# Substitutions in a minibinder against a BLUF domain-containing protein

The target was a BLUF domain-containing protein from Aquabacterium soli.

Target sequence: MNAAWRRFRTMPLKRLIYVSQAAAAMSAPDLQRLQSLSERNNRRQDITGALGFTGRYFIQCIEGRAEPIDTLMRRIAADTRHTAVLELCTVDADRRLFDQWSMRYFDSHALDDDVHQVHQAGQRDPARAQWLIDRMTEFLQPGHSLHRL

Starting binder sequence: MEDALSLIRAMLRLIAADPGGNGEVADFINENYSPEDQEVLRLIERLARREIRRRGFRPSEVDDLSYSELEELAEAVVDAVDREYE

A model of the two together, with the target as the first chain:
């Protein structure tokens, strides 16, 4: 009993970021529905994260236990609202970056050129992944000034 | 400690979906975990339901908790499991 409990207490979380090409134009109501569905599903599995849309691309960072994350990524890969899903980076994490949100949407239109370049490169890119994560966390930090970038 | 809190928050949400204890949580545990892990998860379910009762609310009300209320409840369940293994 103690060995299994100790294992649960020390197992790292998985954090993953991907970019993908939207299959069609997304209206504000479309994005709201997607955010709401993602939030409900993620809450059940204690997945936290953030979702952005640049006008052409989705960018999403998710974090949680490995099995729920892997299951969610299979659903994401099969989702017809986007194509060309490119996982940029997956790491073991010691703590959450988005712990207050089952899914937080943020406007990513300012990142469109950066995301386009990363997506066109077509390769895993931990440095660009971290750069994008930093942009996402800056917007969502409690008490910081909002930046248009 | 993060993985344990994550596991317990997920368990609390499963309990909210099976407030009467009609076996849905037990079925989930049996289907998704090894026999070794199942014992710990059954203990977690028991202690979580006990803590909910001690606080005087119904299991279905877990879905109405704020983030900090859920975090506090999950921490209390972690503490209860720790005490069982002392």
């Amino acid at each position: 009993m103690n060995a299994a409990w100790r294992r649960f207490r020390t197992m790292p979380l998985k954090r993953l970021i991907y970019v993908s090409q939207a299959a069609a134009a997304m209206s504000a109501p479309d994005l709201q529905r997607l955010q709401s569905l993602s939030e409900r599903n993620n809450r059940r599995q204690d997945i936290t994260g953030a979702l952005g849309f640049t006008g052409r691309y989705f960018i999403q960072c998710i974090e949680g236990r490995a099995e729920p994350i892997d299951t969610l990524m299979r659903r994401i890969a099969a989702d017809t609202r986007h194509t060309a899903v490119l996982e940029l980076c997956t790491v073991d994490a010691d703590r959450r970056l988005f712990d207050q949100w089952s899914m937080r949407y943020f406007d990513s239109h300012a990142l469109d050129d950066d995301v386009h370049q990363v997506h066109q490169a077509g390769q895993r890119d931990p440095a660009r992944a971290q750069w994008l994560i930093d942009r996402m966390t800056e917007f969502l930090q409690p008490g910081h000034s909002l930046h248009r970038l | 400690m993060e993985d344990a809190l994550s596991l317990i928050r997920a368990m609390l949400r499963l309990i909210a979906a099976d407030p009467g204890g009609n076996g849905e949580v037990a079925d989930f545990i049996n289907e998704n975990y090894s026999p070794e892990d199942q014992e710990v998860l059954r203990l977690i379910e028991r202690l979580a339901r006990r803590e909910i009762r001690r606080r005087g609310f119904r299991p279905s009300e877990v879905d109405d908790l704020s983030y900090s209320e859920l975090e506090e409840l999950a921490e209390a369940v972690v503490d209860a499991v720790d005490r069982e293994y002392e």

All structures and outcomes here were computed, with each comparison settled by a model rather than an experiment.

## Binder helices 1 and 5

R13F/Y85L scored above the starting design and became the parent sequence. The model had been unable to place the original binder reliably, but now Phe13 lay against target Arg43, and Leu85 against target Asn2 and Trp5. Removing a positive charge beside an arginine may have helped, though the two substitutions were not separated.

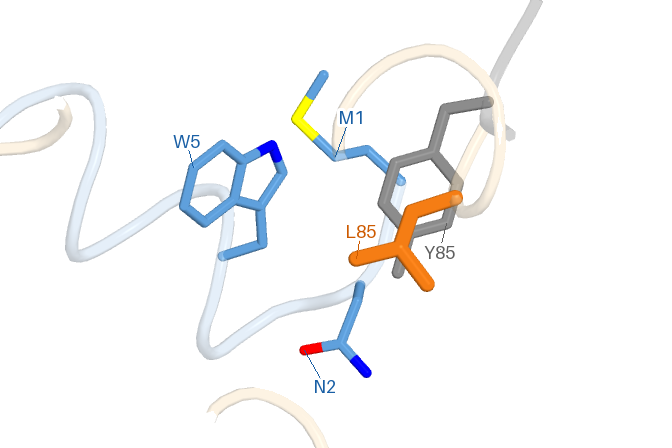
Y85L beside target Met1, Asn2 and Trp5, with the old side chain gray, the new one orange and target residues blue. These views use one predicted model apiece and draw its polar contacts as dashes; only those that persist from model to model count as bonds in the text.

D3S/R9K was predicted to strengthen binding greatly and was carried forward. Binder Asp3 had hydrogen-bonded to the backbone of target Met11 and Leu13; Ser3 bonded to that of Met11 and Pro12, and binder Ala4 gained a backbone hydrogen bond with target Phe8. Lys9 kept the arginine's salt bridge to target Asp46. The smaller serine plausibly let helix 1 seat more closely.

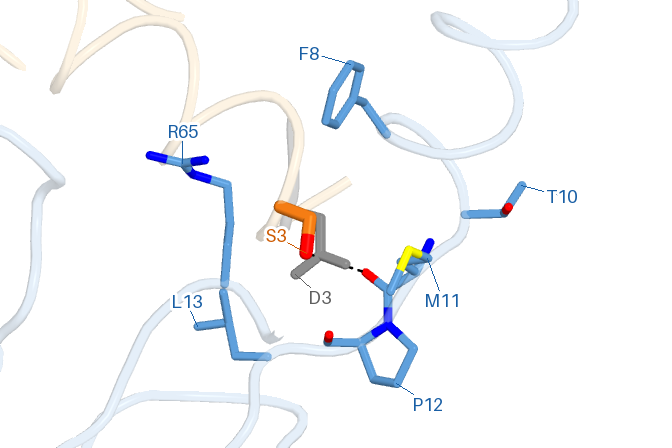
D3S among target Phe8, Met11, Pro12, Leu13 and Arg65.

K9Q/F28L/L85I was far less likely to bind, by the model, and was dropped. No reliable placement emerged. In the parent sequence, Lys9 had paired with target Asp46, Phe28 had rested on target Arg44 and Gln45, and Leu85 had met target Asn2 and Trp5. Losing the charge pair was one possible cause.

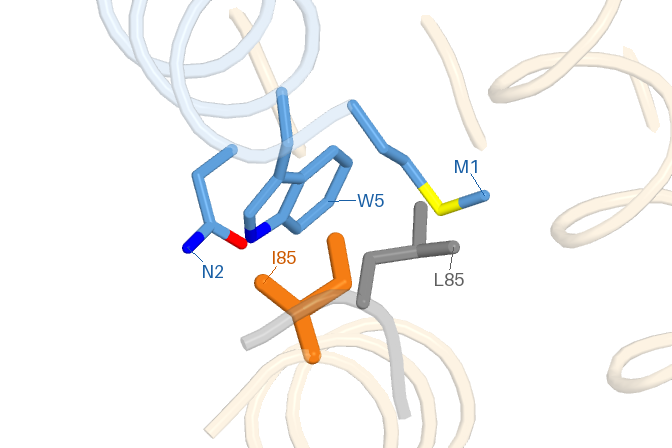
L85I with target Met1, Asn2 and Trp5.

S3N/L7F scored far below the parent sequence. Asn3 kept the hydrogen bond to target Met11 but not to Pro12, while Phe7 retained the leucine's contact with target Phe8 but not with Arg65. Binder Ala4 also lost its backbone bond, suggesting that larger side chains unsettled this end of helix 1.

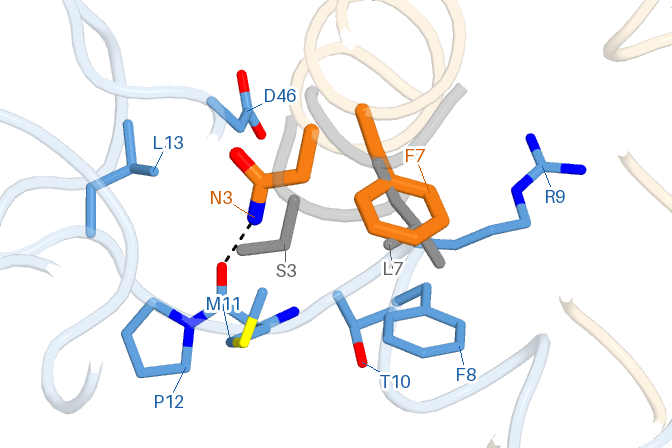
S3N/L7F near target Phe8, Met11, Pro12 and Leu13.

## The binder's N-terminus and outlying contacts

E2H/E36Y/Y67K was predicted to bind much more weakly, and the model could not settle on a complex. Previously, binder Glu2 had touched target Leu13, Glu36 had grazed target Ala4, and Tyr67 had lain against target Asp99. A lysine might have been expected to suit that aspartate, but it did not rescue this combination.

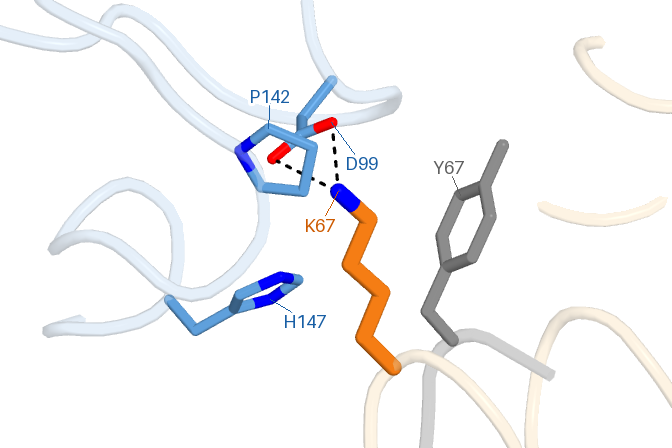
Y67K with target Asp99, Pro142 and His147.

With M1L/S6N, predicted binding fell sharply and the binder's position became uncertain. Met1 had bonded to target Arg9 through its backbone, which leucine could also do. Ser6 had hydrogen-bonded to target Asp46 and Arg96 while touching Arg65, so a poor fit of the longer asparagine seemed the likelier explanation.

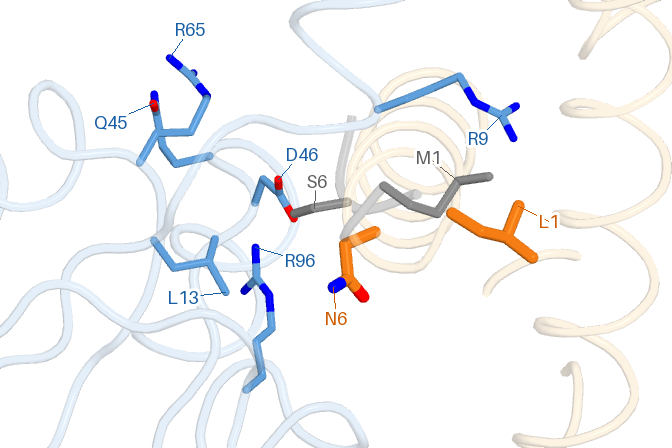
M1L/S6N near target Arg9, Asp46, Arg65 and Arg96.

The L7W/F28E/D82V mutant scored below the parent sequence. Trp7 still reached target Phe8 and Arg65, but Glu28 gave up the phenylalanine's contacts with target Arg44 and Gln45. In helix 5, Val82 merely rested on target Trp5, where aspartate had supplied a hydrogen bond as well as a salt bridge to target Arg9. The added hydrophobic surface apparently did not compensate.

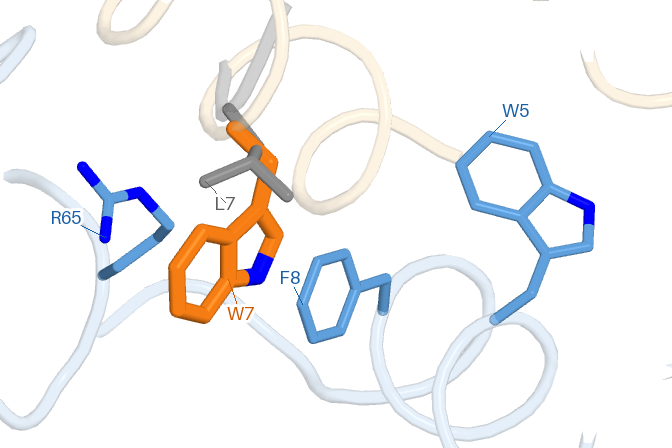
L7W beside target Trp5, Phe8 and Arg65.

## The polar patch around target Asp46 and Arg65

L7F/A10R was predicted to weaken binding severely. Binder Ala10 had touched target Gln45; Arg10 instead paired with target Asp46 and hydrogen-bonded to Ser102, close to the like charge of target Arg96. Phe7 exchanged target Arg65 for Trp5 while staying on Phe8. The binder shifted and lost hydrogen bonds from its Met1 and Ser3, which may have outweighed the new contacts.

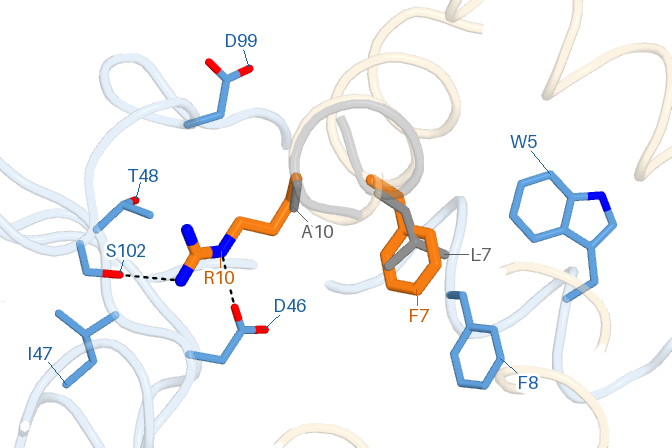
L7F/A10R near target Trp5, Phe8, Asp46 and Ser102, with the old binder laid onto the new pose.

A10E/I52L/L85Y was predicted to bind more tightly and became the parent sequence. Glu10 kept the contact with target Gln45 and added a salt bridge to target Arg65, a plausible source of the gain. Binder position 52 made no consistent contact either way, and the restored Tyr85 met target Asn2 and Trp5 as leucine had. Binder Phe28 lost its contacts, so these appeared dispensable here.

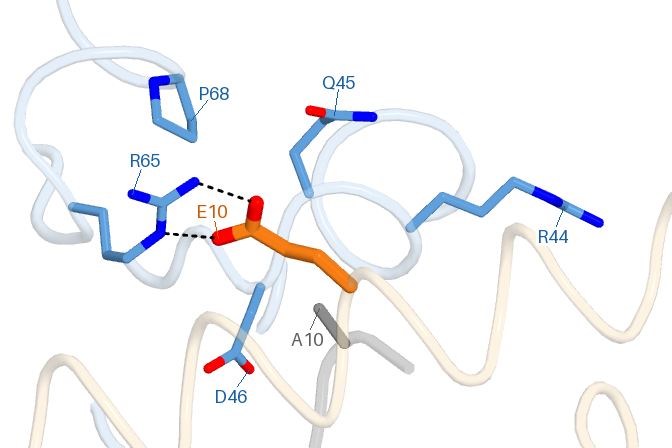
A10E among target Arg44, Gln45, Asp46 and Arg65.

S3L/E10A scored far below this new parent sequence, with no dependable complex. The mutant removed both the binder's Ser3 hydroxyl and its Glu10 salt bridge to target Arg65. Because Ala10 had been compatible with a well-defined complex earlier, suspicion fell mainly on leucine, whose side chain cannot hydrogen-bond to the target backbone.

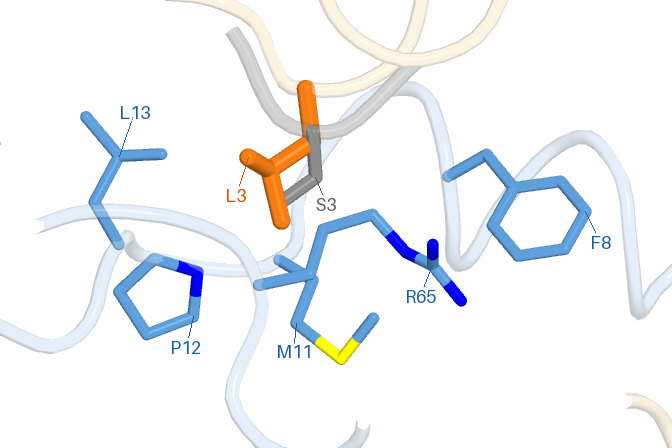
S3L with target Phe8, Met11, Pro12, Leu13 and Arg65.

By the model, F13E/V40A/Y85H was much less likely to bind. Glu13 formed salt bridges with target Arg44 and Arg43, against which phenylalanine had lain, and His85 stayed on target Asn2 and Trp5. In helix 3, however, Val40 had covered target Ala4, Trp5 and Phe8, whereas alanine only brushed Ala4 and Phe8. Lost hydrophobic packing may have cost more than the exposed charge pairs returned.

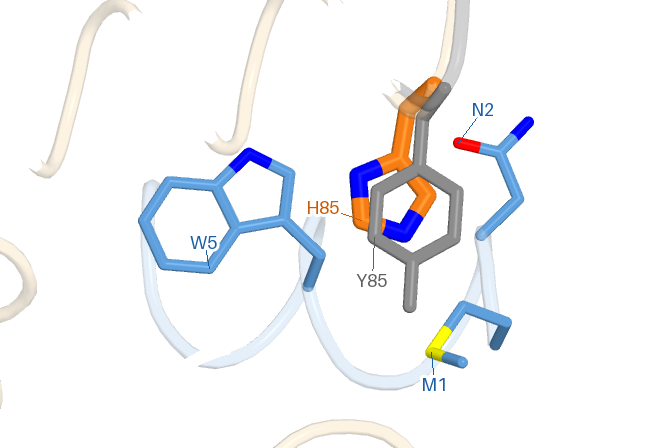
Y85H beside target Met1, Asn2 and Trp5.

E10A/F13R brought a large drop in predicted binding. Ala10 still touched target Gln45 but could not pair with target Arg65. Arg13 found a salt bridge to target Asp46, yet put its positive charge beside target Arg43. Together, these reversions suggested that a more positive helix face suited this arginine-rich patch poorly.

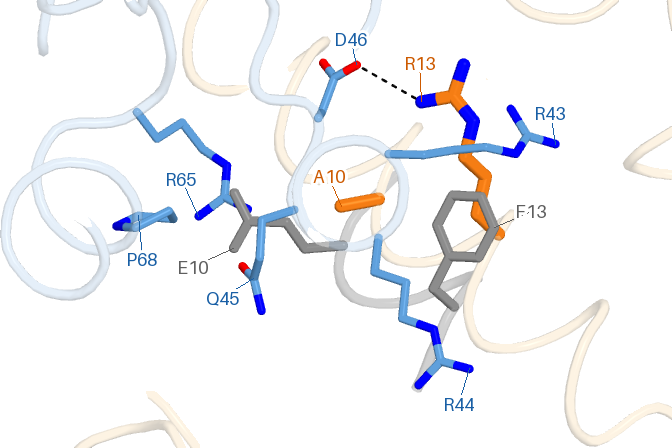
E10A/F13R near target Arg43, Arg44, Gln45, Asp46 and Arg65.

## The target's N-terminal helix and adjoining residues

A4W/L7I scored far below the parent sequence. Binder Ala4 had nestled against target Trp5 and Arg9 and made a backbone hydrogen bond with Phe8; tryptophan kept only the Arg9 contact. Ile7 lost target Arg65, and binder Met1 lost its backbone bond. The bulky ring probably hindered the close approach of the two main chains.

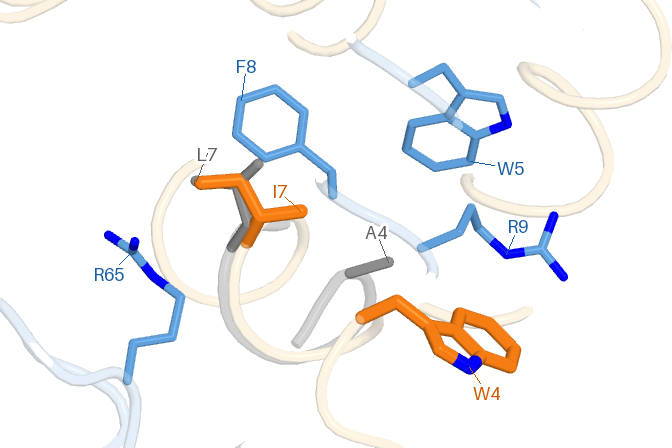
A4W/L7I among target Trp5, Phe8, Arg9 and Arg65.

E2K/E10I/D82S was predicted to weaken binding. Lys2 still touched target Leu13, Ile10 still met target Gln45, and Ser82 preserved the hydrogen bond to target Trp5. The salt bridges to target Arg65 and Arg9 were gone, however, consistent with a role for negative charge at binder positions 10 and 82.

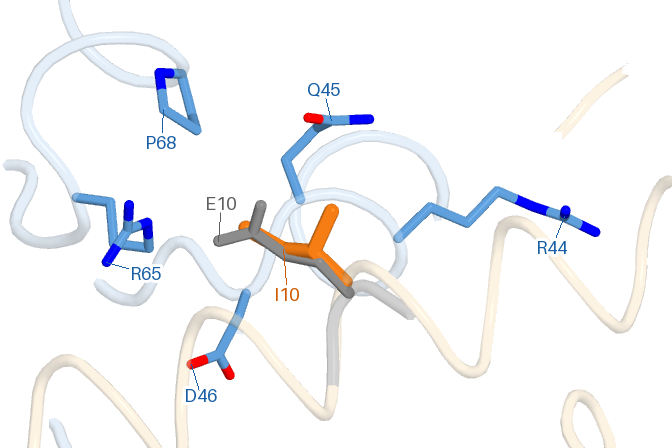
E10I with target Arg44, Gln45, Asp46 and Arg65.

S3L/D37W/D82I made binding far less likely in the model, which found no convincing arrangement. All three substitutions replaced polar partners with hydrophobic groups: Ser3 had bonded to the target backbone, Asp37 had paired with target Arg7, and Asp82 had engaged target Trp5 and Arg9. Their individual costs could not be separated.

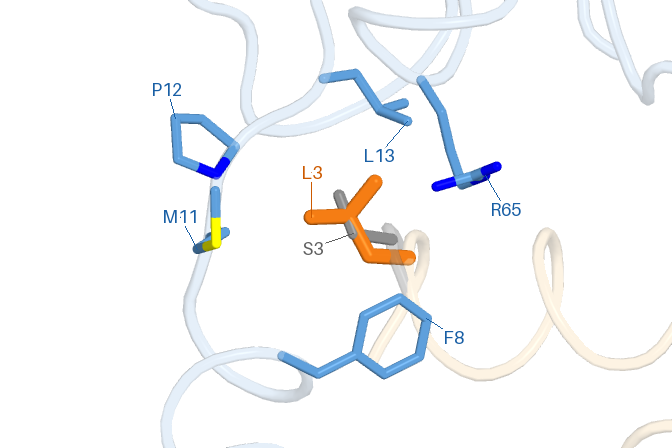
S3L near target Phe8, Met11, Pro12, Leu13 and Arg65.

## Binder helix 3 and the interface rim

E2N/E36Q/D37G was predicted to bind far more weakly and could not be placed with confidence. Binder Glu2 and Glu36 had simply touched target Leu13 and Ala4, respectively. Glycine at position 37 removed the side chain that met target Arg7 and Phe8, and may also have loosened helix 3.

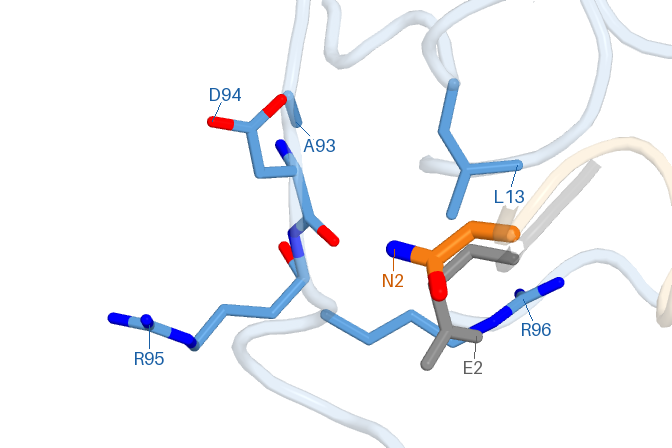
E2N near target Leu13, Asp94 and Arg96, with the mutant laid onto the earlier design's pose.

The D37T/I44A mutant scored far below the parent sequence. Thr37 remained against target Phe8 but lost the salt bridge to Arg7, and Ala44 no longer reached target Trp5 as isoleucine had. Either loss could have loosened the hold of helix 3 on the target's N-terminal helix.

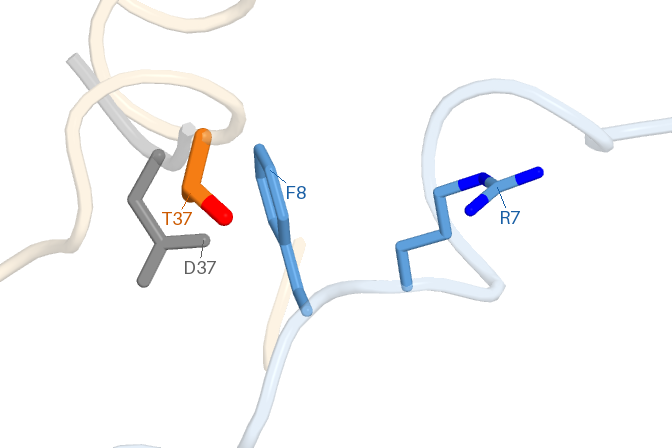
D37T beside target Arg7 and Phe8, with the old binder laid onto the new pose.

E2V/E36F/D64N left predicted binding essentially unchanged and was not kept. Val2 retained target Leu13 and added contacts with Pro12 and Asp94, while Phe36 only skimmed target Ala4. Asn64, like the aspartate, scarcely reached target Arg43. These positions appeared tolerant, although opposing effects could have cancelled.

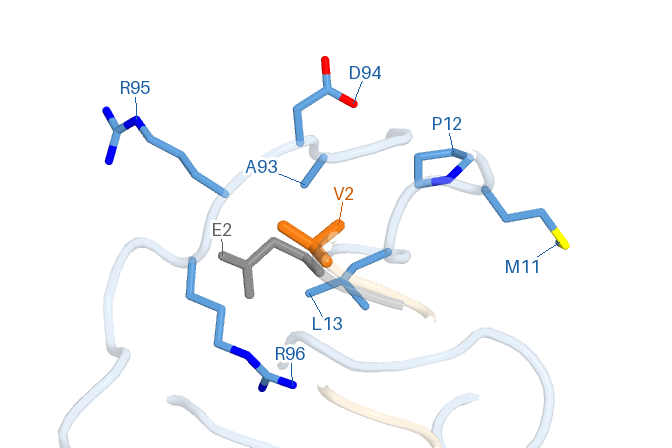
E2V among target Pro12, Leu13, Asp94 and Arg96.

## What the target wants from a binder

The best design came from the A10E/I52L/L85Y mutant and scored far above the start. With Tyr85 restored, its net substitutions were D3S/R9K/A10E/R13F/I52L.

Final binder sequence: MESALSLIKEMLFLIAADPGGNGEVADFINENYSPEDQEVLRLIERLARRELRRRGFRPSEVDDLSYSELEELAEAVVDAVDREYE

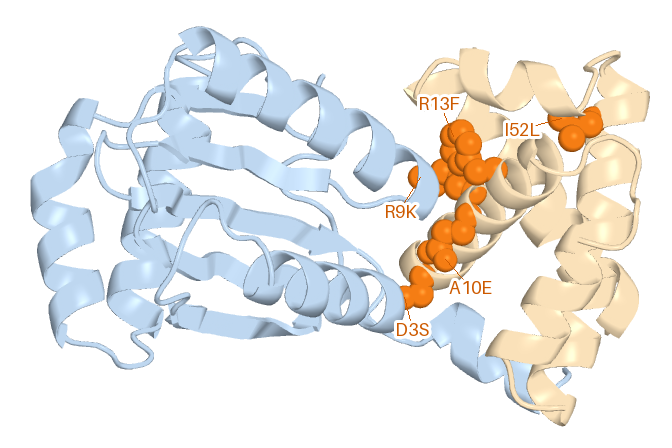
The final complex, with the target pale blue, the binder pale orange and side chains that differ from the start as orange spheres.

Every mutant combined substitutions, so preferences at single positions remained inferences. In binder helix 1, the predictions favored small residues close to the target: Ser3 and Ala4 for hydrogen bonds to its backbone, and Ser6 for those to target Asp46 and Arg96. Further along, they favored Leu7 against target Phe8, Lys9 opposite target Asp46, Glu10 opposite target Arg65, and Phe13 against target Arg43 and Arg44.

Around target Trp5 and Phe8, the favored binder surface was hydrophobic, built from Val40, Leu41, Ile44, Val78, Val81 and tyrosine or leucine at position 85. Binder Asp37 and Asp82 flanked it, pairing with target Arg7 and Arg9.

The predictions disfavored mutants that enlarged binder positions 3, 4 or 6, replaced Leu7, put arginine at 10 or 13, trimmed 40 or 44 to alanine, or removed the acids at 10, 37 and 82. New salt bridges did not rescue mutants that also lost backbone hydrogen bonds or hydrophobic packing.